The target was the bacterial small ribosomal subunit protein uS8, which binds 16S ribosomal RNA. Its site was a surface made mostly of loops, with exposed hydrophobic side chains bordered by polar and charged ones. The binder was an 85-residue minibinder.

Target sequence: MMDPIADMLTRIRNAAMAKKKEVLVPYSRIKFEIAKILEKERYVASVGISEEGAKMLILGLKYTDSKSVISSIKRISTVGRRMYIKYGDIKPVLNGFGIMIISTSSGIMTGREAKRAKMGGEVLCEIY

Starting binder: SFKGPEFSKGFLAKALDIAADEATNERAIGAMDLLIHELKRRGGPRNRRLRRRAKAIRRRLRAGVSPAEVRRLMAEAMRILSRMQ

The predicted pose of the binder on its target:
Amino acid sequence: MMDPIADMLTRIRNAAMAKKKEVLVPYSRIKFEIAKILEKERYVASVGISEEGAKMLILGLKYTDSKSVISSIKRISTVGRRMYIKYGDIKPVLNGFGIMIISTSSGIMTGREAKRAKMGGEVLCEIY
Amino acid sequence: SFKGPEFSKGFLAKALDIAADEATNERAIGAMDLLIHELKRRGGPRNRRLRRRAKAIRRRLRAGVSPAEVRRLMAEAMRILSRMQ
């Protein structure tokens, strides 16, 4: 069985390694929410949607001095091994310079936002 | 086998920019920790010299400096990053 979130993260990682300007990802609501967080947290430059044919996300990639701003993008909870965290156990990633993305009952948000809201959830991925 | 995290220049530049924007000693120390770690991981004589300079910046931040001085130190850290090999 395919893991669509893992597929998205792999496409981003590969495009960043190849120094591409943007990456295309098949659309889903969850992937769109993840992409918006990456934009807000300054990991990608832009998030767009193409509805011409198959609905696609278009993520503009970001570089400083010809190096990707993304050092690591890692799938945490997988189809075969779900990973959950209580809000009290959420810790800053790399002194707060990285992020954890969590699916909570109130939606997809960063670990910092989830902890502030006193909500645990499924740890989707970690970026730095 | 080396097990520590690896940081791209892009990520470190982002961290230094965030620290400069916030201009607090605590954030700047955190960004310097990441830069110092990566300089050690990459190694070599240039990076060892750069690491010594970065550690001096961190010492000044630990002593407590004004937001204006934090911003100046983050600019110096950015210059260190540009020279990292």

In the starting model, the binder's N-terminal loop lay along target Ser68, Ser71, Leu94 and Tyr128. Its first two helices gathered around target Phe97, with helix 1 also reaching Glu41, Arg42, Tyr43 and Thr64, and helix 2 reaching Asn95. All structures and binding outcomes here were computed predictions, not measurements. Each round mutated the incumbent, the best design up to that point.

## Round 1: K14R and G30N

Together, K14R and G30N were predicted to be deleterious. In helix 1, Arg14 kept the lysine's contacts with target Glu41, Arg42 and Tyr43, adding a salt bridge to Glu41 and hydrogen bonds to Tyr43 and the Phe97 backbone. In helix 2, Asn30 and Leu34 gained packing against target Asn95, while binder Arg27 shifted its hydrogen bond from the backbone of Asn95 to that of Gly96. That shift may have outweighed the added contacts, but neither mutation was tested alone.

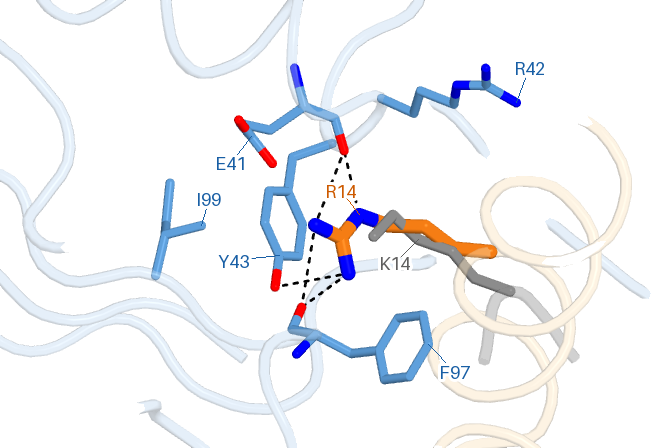
K14R, with the old side chain in gray, the new one in orange, and target Glu41, Arg42, Tyr43, Phe97 and Ile99 in blue. Each close-up shows one of several predicted models, with close polar atoms joined by dashes; the description keeps to bonds found in a majority of the models.

## Round 2: F7H and A15L

The pair F7H and A15L was expected to hurt badly. Binder Phe7 had rested on target Leu94 and Tyr128, and binder Ala15 on Phe97, but the variant could not be placed reliably. Histidine is more polar than phenylalanine and leucine bulkier than alanine, so lost hydrophobic contact and crowding were both plausible causes.

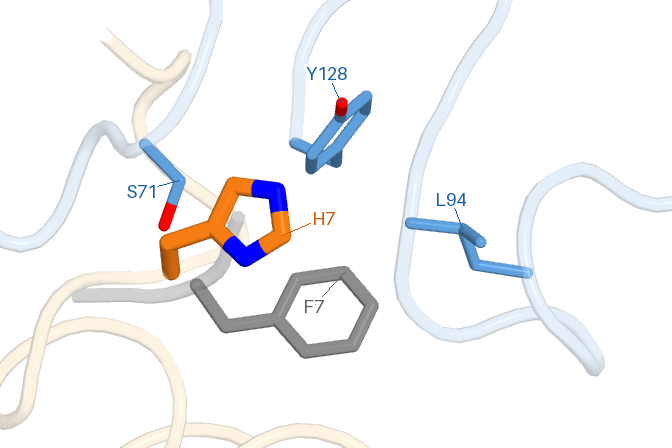
F7H, with the variant laid onto the earlier design's pose, beside target Ser71, Leu94 and Tyr128.

## Round 3: R46Q

R46Q was predicted to be neutral and was not kept. Neither arginine nor glutamine at this helix 3 position made a lasting contact with the target, which probably explained why removing the charge mattered little.

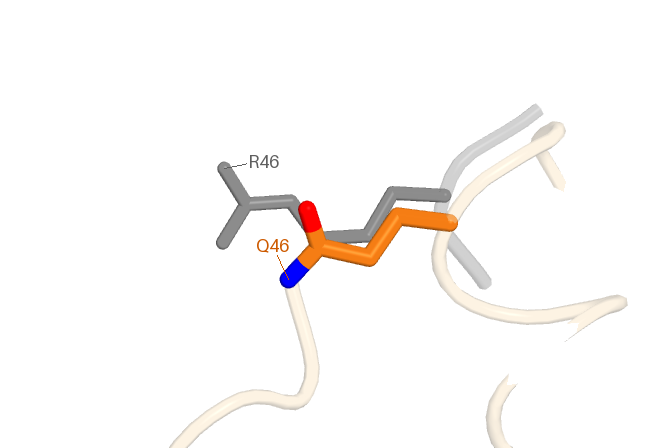
R46Q, with no target residue close enough to be drawn.

## Round 4: F2L

No appreciable change was expected from F2L, so the incumbent retained Phe2. In this design, neither side chain settled against the target from its place near the start of the binder's loop.

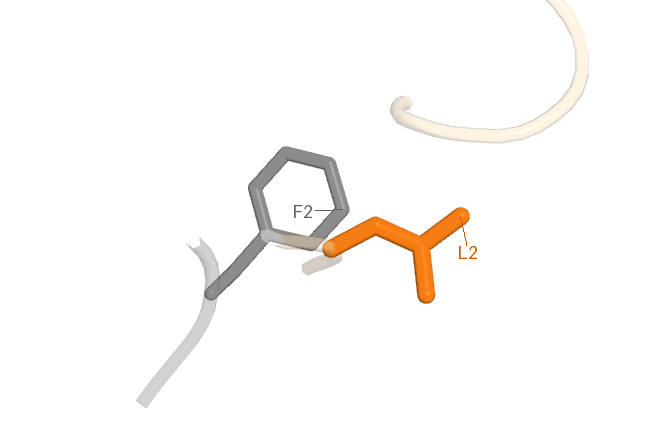
F2L, with the old binder laid onto the new pose and no target residue near enough to show.

## Round 5: F11Y and R27L

Combining F11Y with R27L was predicted to be strongly deleterious. Phe11 of helix 1 had nestled among target Ser71, Leu94, Phe97 and Tyr128, while Arg27 of helix 2 had lain against Phe97 and hydrogen-bonded to the Asn95 backbone. The variant had no dependable binding arrangement. Burying a new hydroxyl or losing the arginine's hydrogen bond could each have been responsible.

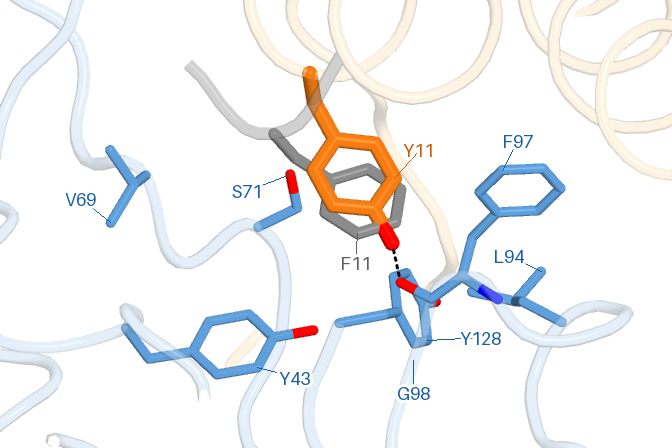
F11Y among target Tyr43, Val69, Ser71, Leu94, Phe97, Gly98 and Tyr128.

## Round 6: D21E

D21E was expected to help, and the variant became the incumbent. Aspartate and glutamate at this helix 1 position each formed a salt bridge with target Arg42, so the contacts did not explain the gain. The extra methylene may have let the carboxylate meet the arginine with less strain.

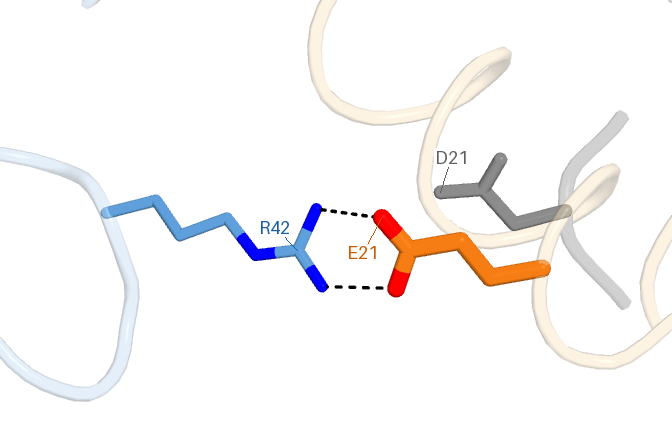
D21E beside target Arg42.

## Round 7: A31E

The prediction for A31E was strongly deleterious. Ala31 of helix 2 had sat against target Phe97, and with glutamate there the binder's position became uncertain. A long, charged side chain was probably a poor substitute for a methyl group touching an aromatic ring.

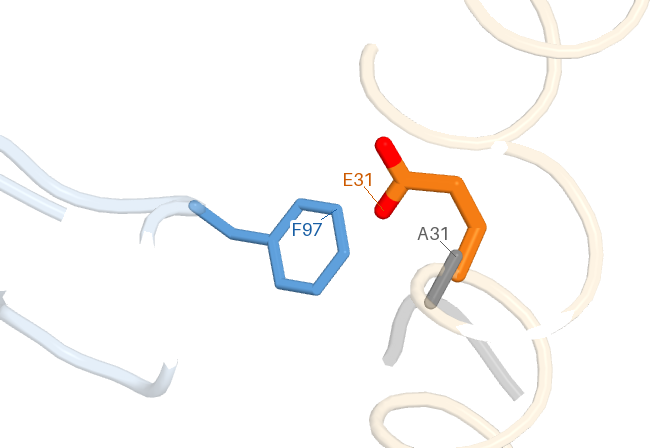
A31E next to target Phe97.

## Round 8: G30T

G30T was expected to hurt. The backbone of binder Gly30 had hydrogen-bonded to target Asn95, whereas threonine lost that bond and leaned on Asn95 and Phe97. As in round 1, a side chain here brought extra packing but seemed to disturb the hydrogen bonding between helix 2 and Asn95.

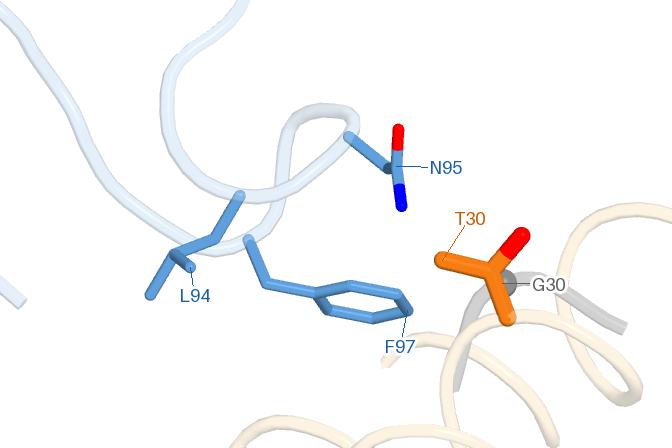
G30T with target Leu94, Asn95 and Phe97.

## Round 9: F7W and L34E

F7W and L34E together were predicted to be highly deleterious. Binder Phe7 had covered target Leu94 and Tyr128, and Leu34 of helix 2 had touched Phe97. No trustworthy pose emerged for the variant. Charge beside Phe97 was a likely liability, although the larger tryptophan might also have fitted poorly.

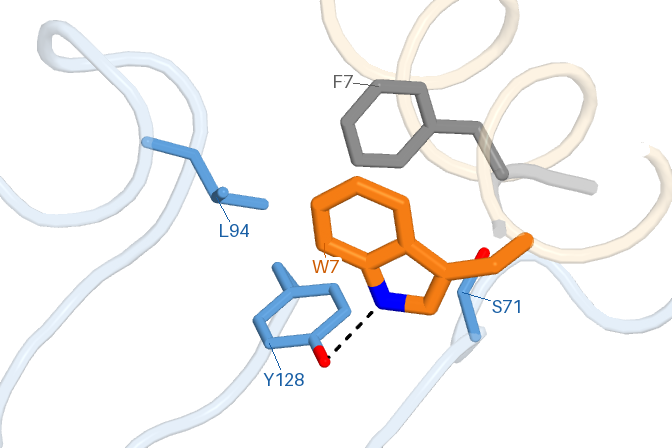
F7W near target Ser71, Leu94 and Tyr128.

## Round 10: L34Y

L34Y was expected to hurt severely. Leucine had packed against target Phe97, but the tyrosine variant could not be positioned with confidence. Since glutamate had also featured in a poor variant, this position appeared to suit a nonpolar side chain of moderate size.

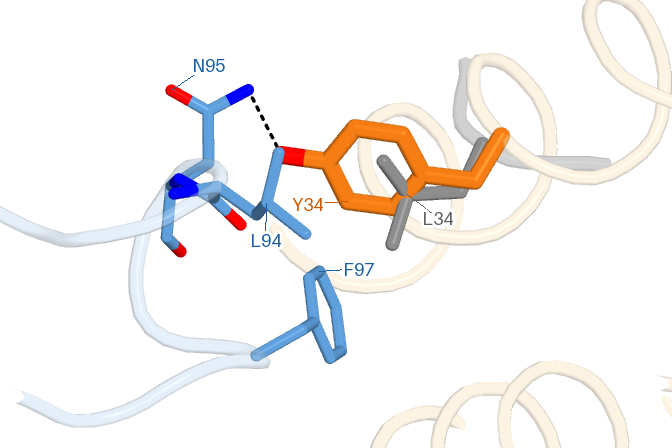
L34Y alongside target Leu94, Asn95 and Phe97.

## Round 11: R27L

On its own, R27L was predicted to be strongly deleterious. Leucine preserved the contact with target Phe97 but could not hydrogen-bond to the Asn95 backbone. Binder Arg27 had been close to the like-charged target Arg112, yet any relief from repulsion was apparently worth less than that bond. This mutation could have accounted for round 5, leaving the effect of F11Y unresolved.

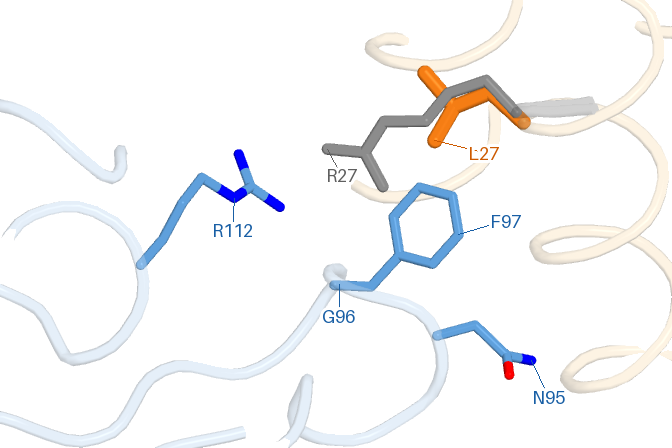
R27L with target Asn95, Gly96, Phe97 and Arg112.

## Round 12: F7R

A deleterious effect was predicted for F7R. Where phenylalanine had rested on target Leu94 and Tyr128, arginine only grazed Ser71 and Leu94. A flexible, charged side chain probably could not replace a flat nonpolar ring on this patch.

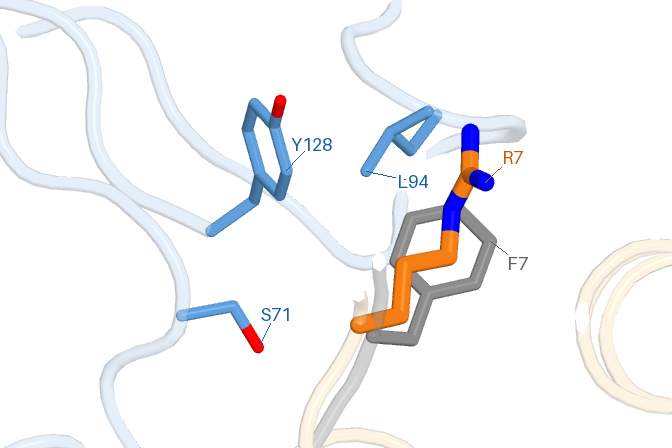
F7R beside target Ser71, Leu94 and Tyr128.

## Round 13: R27M and G30S

R27M with G30S was expected to hurt greatly. Both new side chains lay against target Phe97, but the hydrogen bonds that binder Arg27 and Gly30 had made to Asn95 disappeared. The mutations' shares could not be separated, though the result echoed rounds 8 and 11, where packing on Phe97 had not seemed to compensate for such losses.

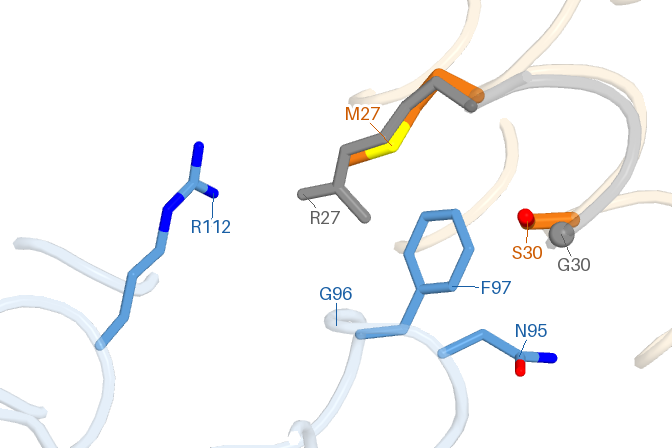
R27M and G30S near target Asn95, Gly96, Phe97 and Arg112.

## Round 14: S8T and D17E

S8T and D17E were jointly predicted to be beneficial, and both joined D21E in the incumbent. In the binder's loop, Thr8 kept the serine's hydrogen bonds to target Ser71 and the Ser68 backbone. It also packed against Ser71, as serine had in the starting model but no longer did. Position 17 in helix 1 had no stable target contact before or after. Threonine's methyl group offered the more visible explanation, but neither mutation was isolated.

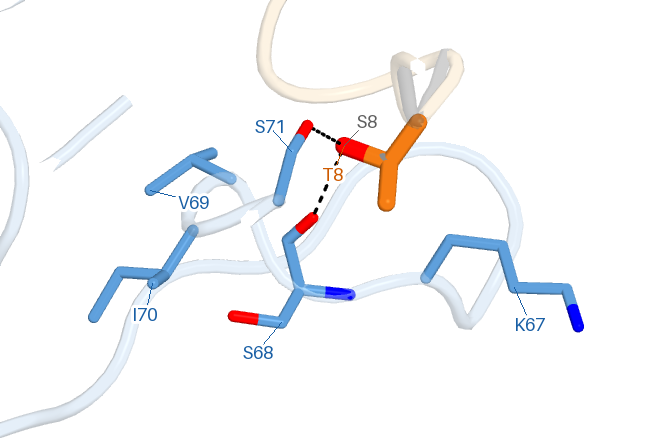
S8T along target Lys67, Ser68, Val69, Ile70 and Ser71.

## Round 15: P5Y

P5Y was expected to help and was carried forward. Binder Pro5 had touched only target Tyr128, whereas tyrosine reached Leu94 as well, and binder Phe2 now settled onto Leu94 too. The broad ring, perhaps aided by a backbone freed from proline's constraint, seemed to let the loop cover more of this hydrophobic patch.

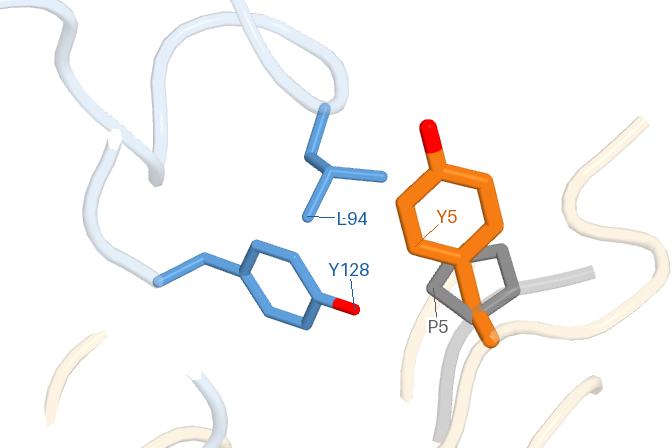
P5Y with target Leu94 and Tyr128.

## Round 16: K9T and A15E

The combination of K9T and A15E, both in helix 1, was predicted to be strongly deleterious. Lys9 had merely brushed target Asp65 and Lys67, and Thr9 gained a hydrogen bond to the Thr64 backbone. Glu15 stayed against target Phe97, but binder Ile18 moved from Phe97 to Arg42. Binder Lys14 and Arg27 also lost their hydrogen bonds to the backbones of target Glu41 and Asn95, respectively. Charge against Phe97 was a plausible cause, as in round 7, though K9T could not be excluded.

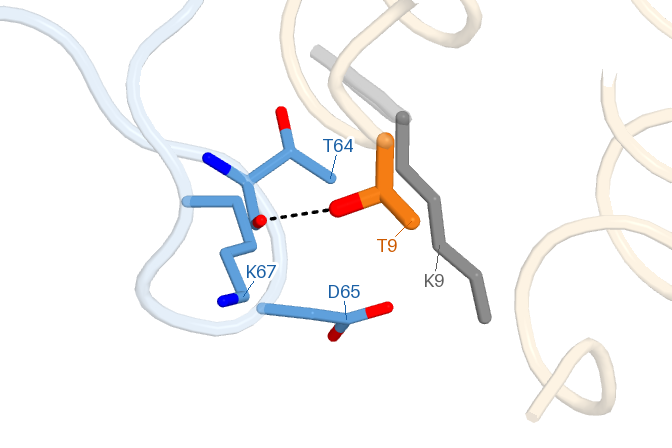
K9T near target Thr64, Asp65 and Lys67.

## Round 17: Y5D

Y5D was expected to hurt badly. Tyrosine had spanned target Leu94 and Tyr128, but aspartate scarcely reached Leu94, and binder Thr8 lost its hydrogen bonds to Ser68 and Ser71. New contacts from binder Phe2 to target Asn95 and from binder Lys14 to the Val69 backbone did not make up the difference. Packing at position 5 apparently helped hold the neighbouring loop residues in place.

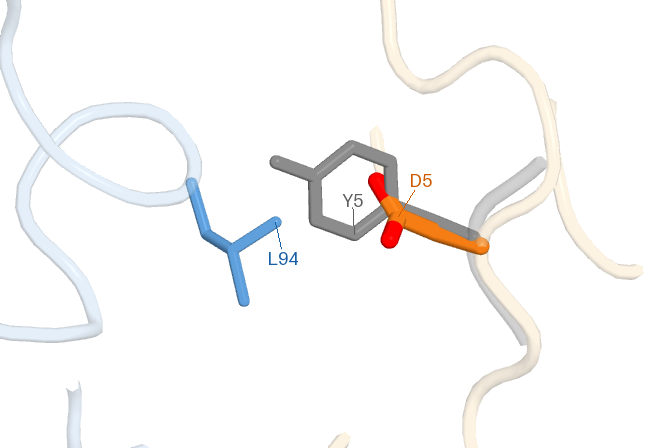
Y5D beside target Leu94, with the old binder laid onto the new pose.

## Round 18: F7R

Tried again on the updated incumbent, F7R was predicted to be strongly deleterious. Arginine gave up the ring's packing on target Leu94 and Tyr128 for a glancing contact with Leu94. This time binder Thr8 also lost its hydrogen bond to the Ser68 backbone and the one between its own backbone and Ser71, which may explain why the penalty exceeded that of round 12.

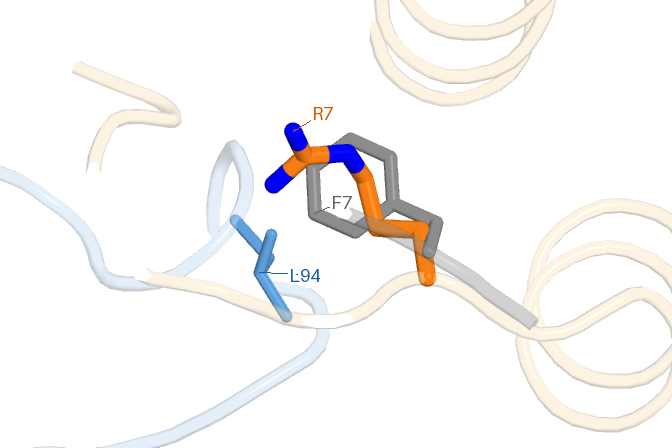
F7R beside target Leu94, with the old binder superposed on the new pose.

## The design and the site

The best design overall was the incumbent from round 15, carrying P5Y, S8T, D17E and D21E. It was predicted to bind far better than the starting design, and its interface was modelled with confidence.

Final binder: SFKGYEFTKGFLAKALEIAAEEATNERAIGAMDLLIHELKRRGGPRNRRLRRRAKAIRRRLRAGVSPAEVRRLMAEAMRILSRMQ

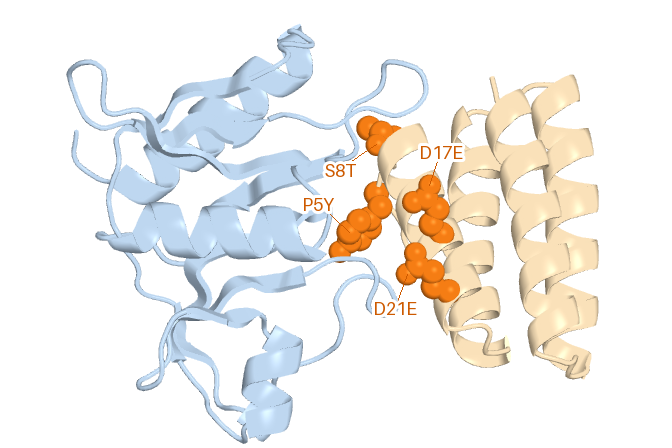
The whole final complex, with the target in pale blue, the binder in pale orange, and the side chains that differ from the start as orange spheres.

The predictions favored aromatic cover over target Leu94 and Tyr128, supplied by binder Tyr5, Phe7 and Phe11, with Phe2 joining at Leu94. Charged replacements at positions 5 and 7 were disfavored. Beside these rings, a small hydroxyl-bearing residue at position 8 tied the loop to target Ser68 and Ser71.

Around target Phe97, the favored arrangement was a close nonpolar fit from binder Phe11, Ala15, Ile18, Ala31 and Leu34. Glutamate at 31 and tyrosine at 34 were strongly disfavored, while the evidence against bulk or charge at 15 and charge at 34 came only from paired mutations.

At the polar edges, the predictions favored binder Arg27 and Gly30 for hydrogen bonding to target Asn95, and glutamate over aspartate at 21 opposite target Arg42. Binder Lys14 remained against target Glu41, Arg42 and Tyr43. The changes to avoid, by these predictions, were putting charge on the hydrophobic surfaces, crowding Phe97, and trading the hydrogen bonds at Asn95 for packing alone.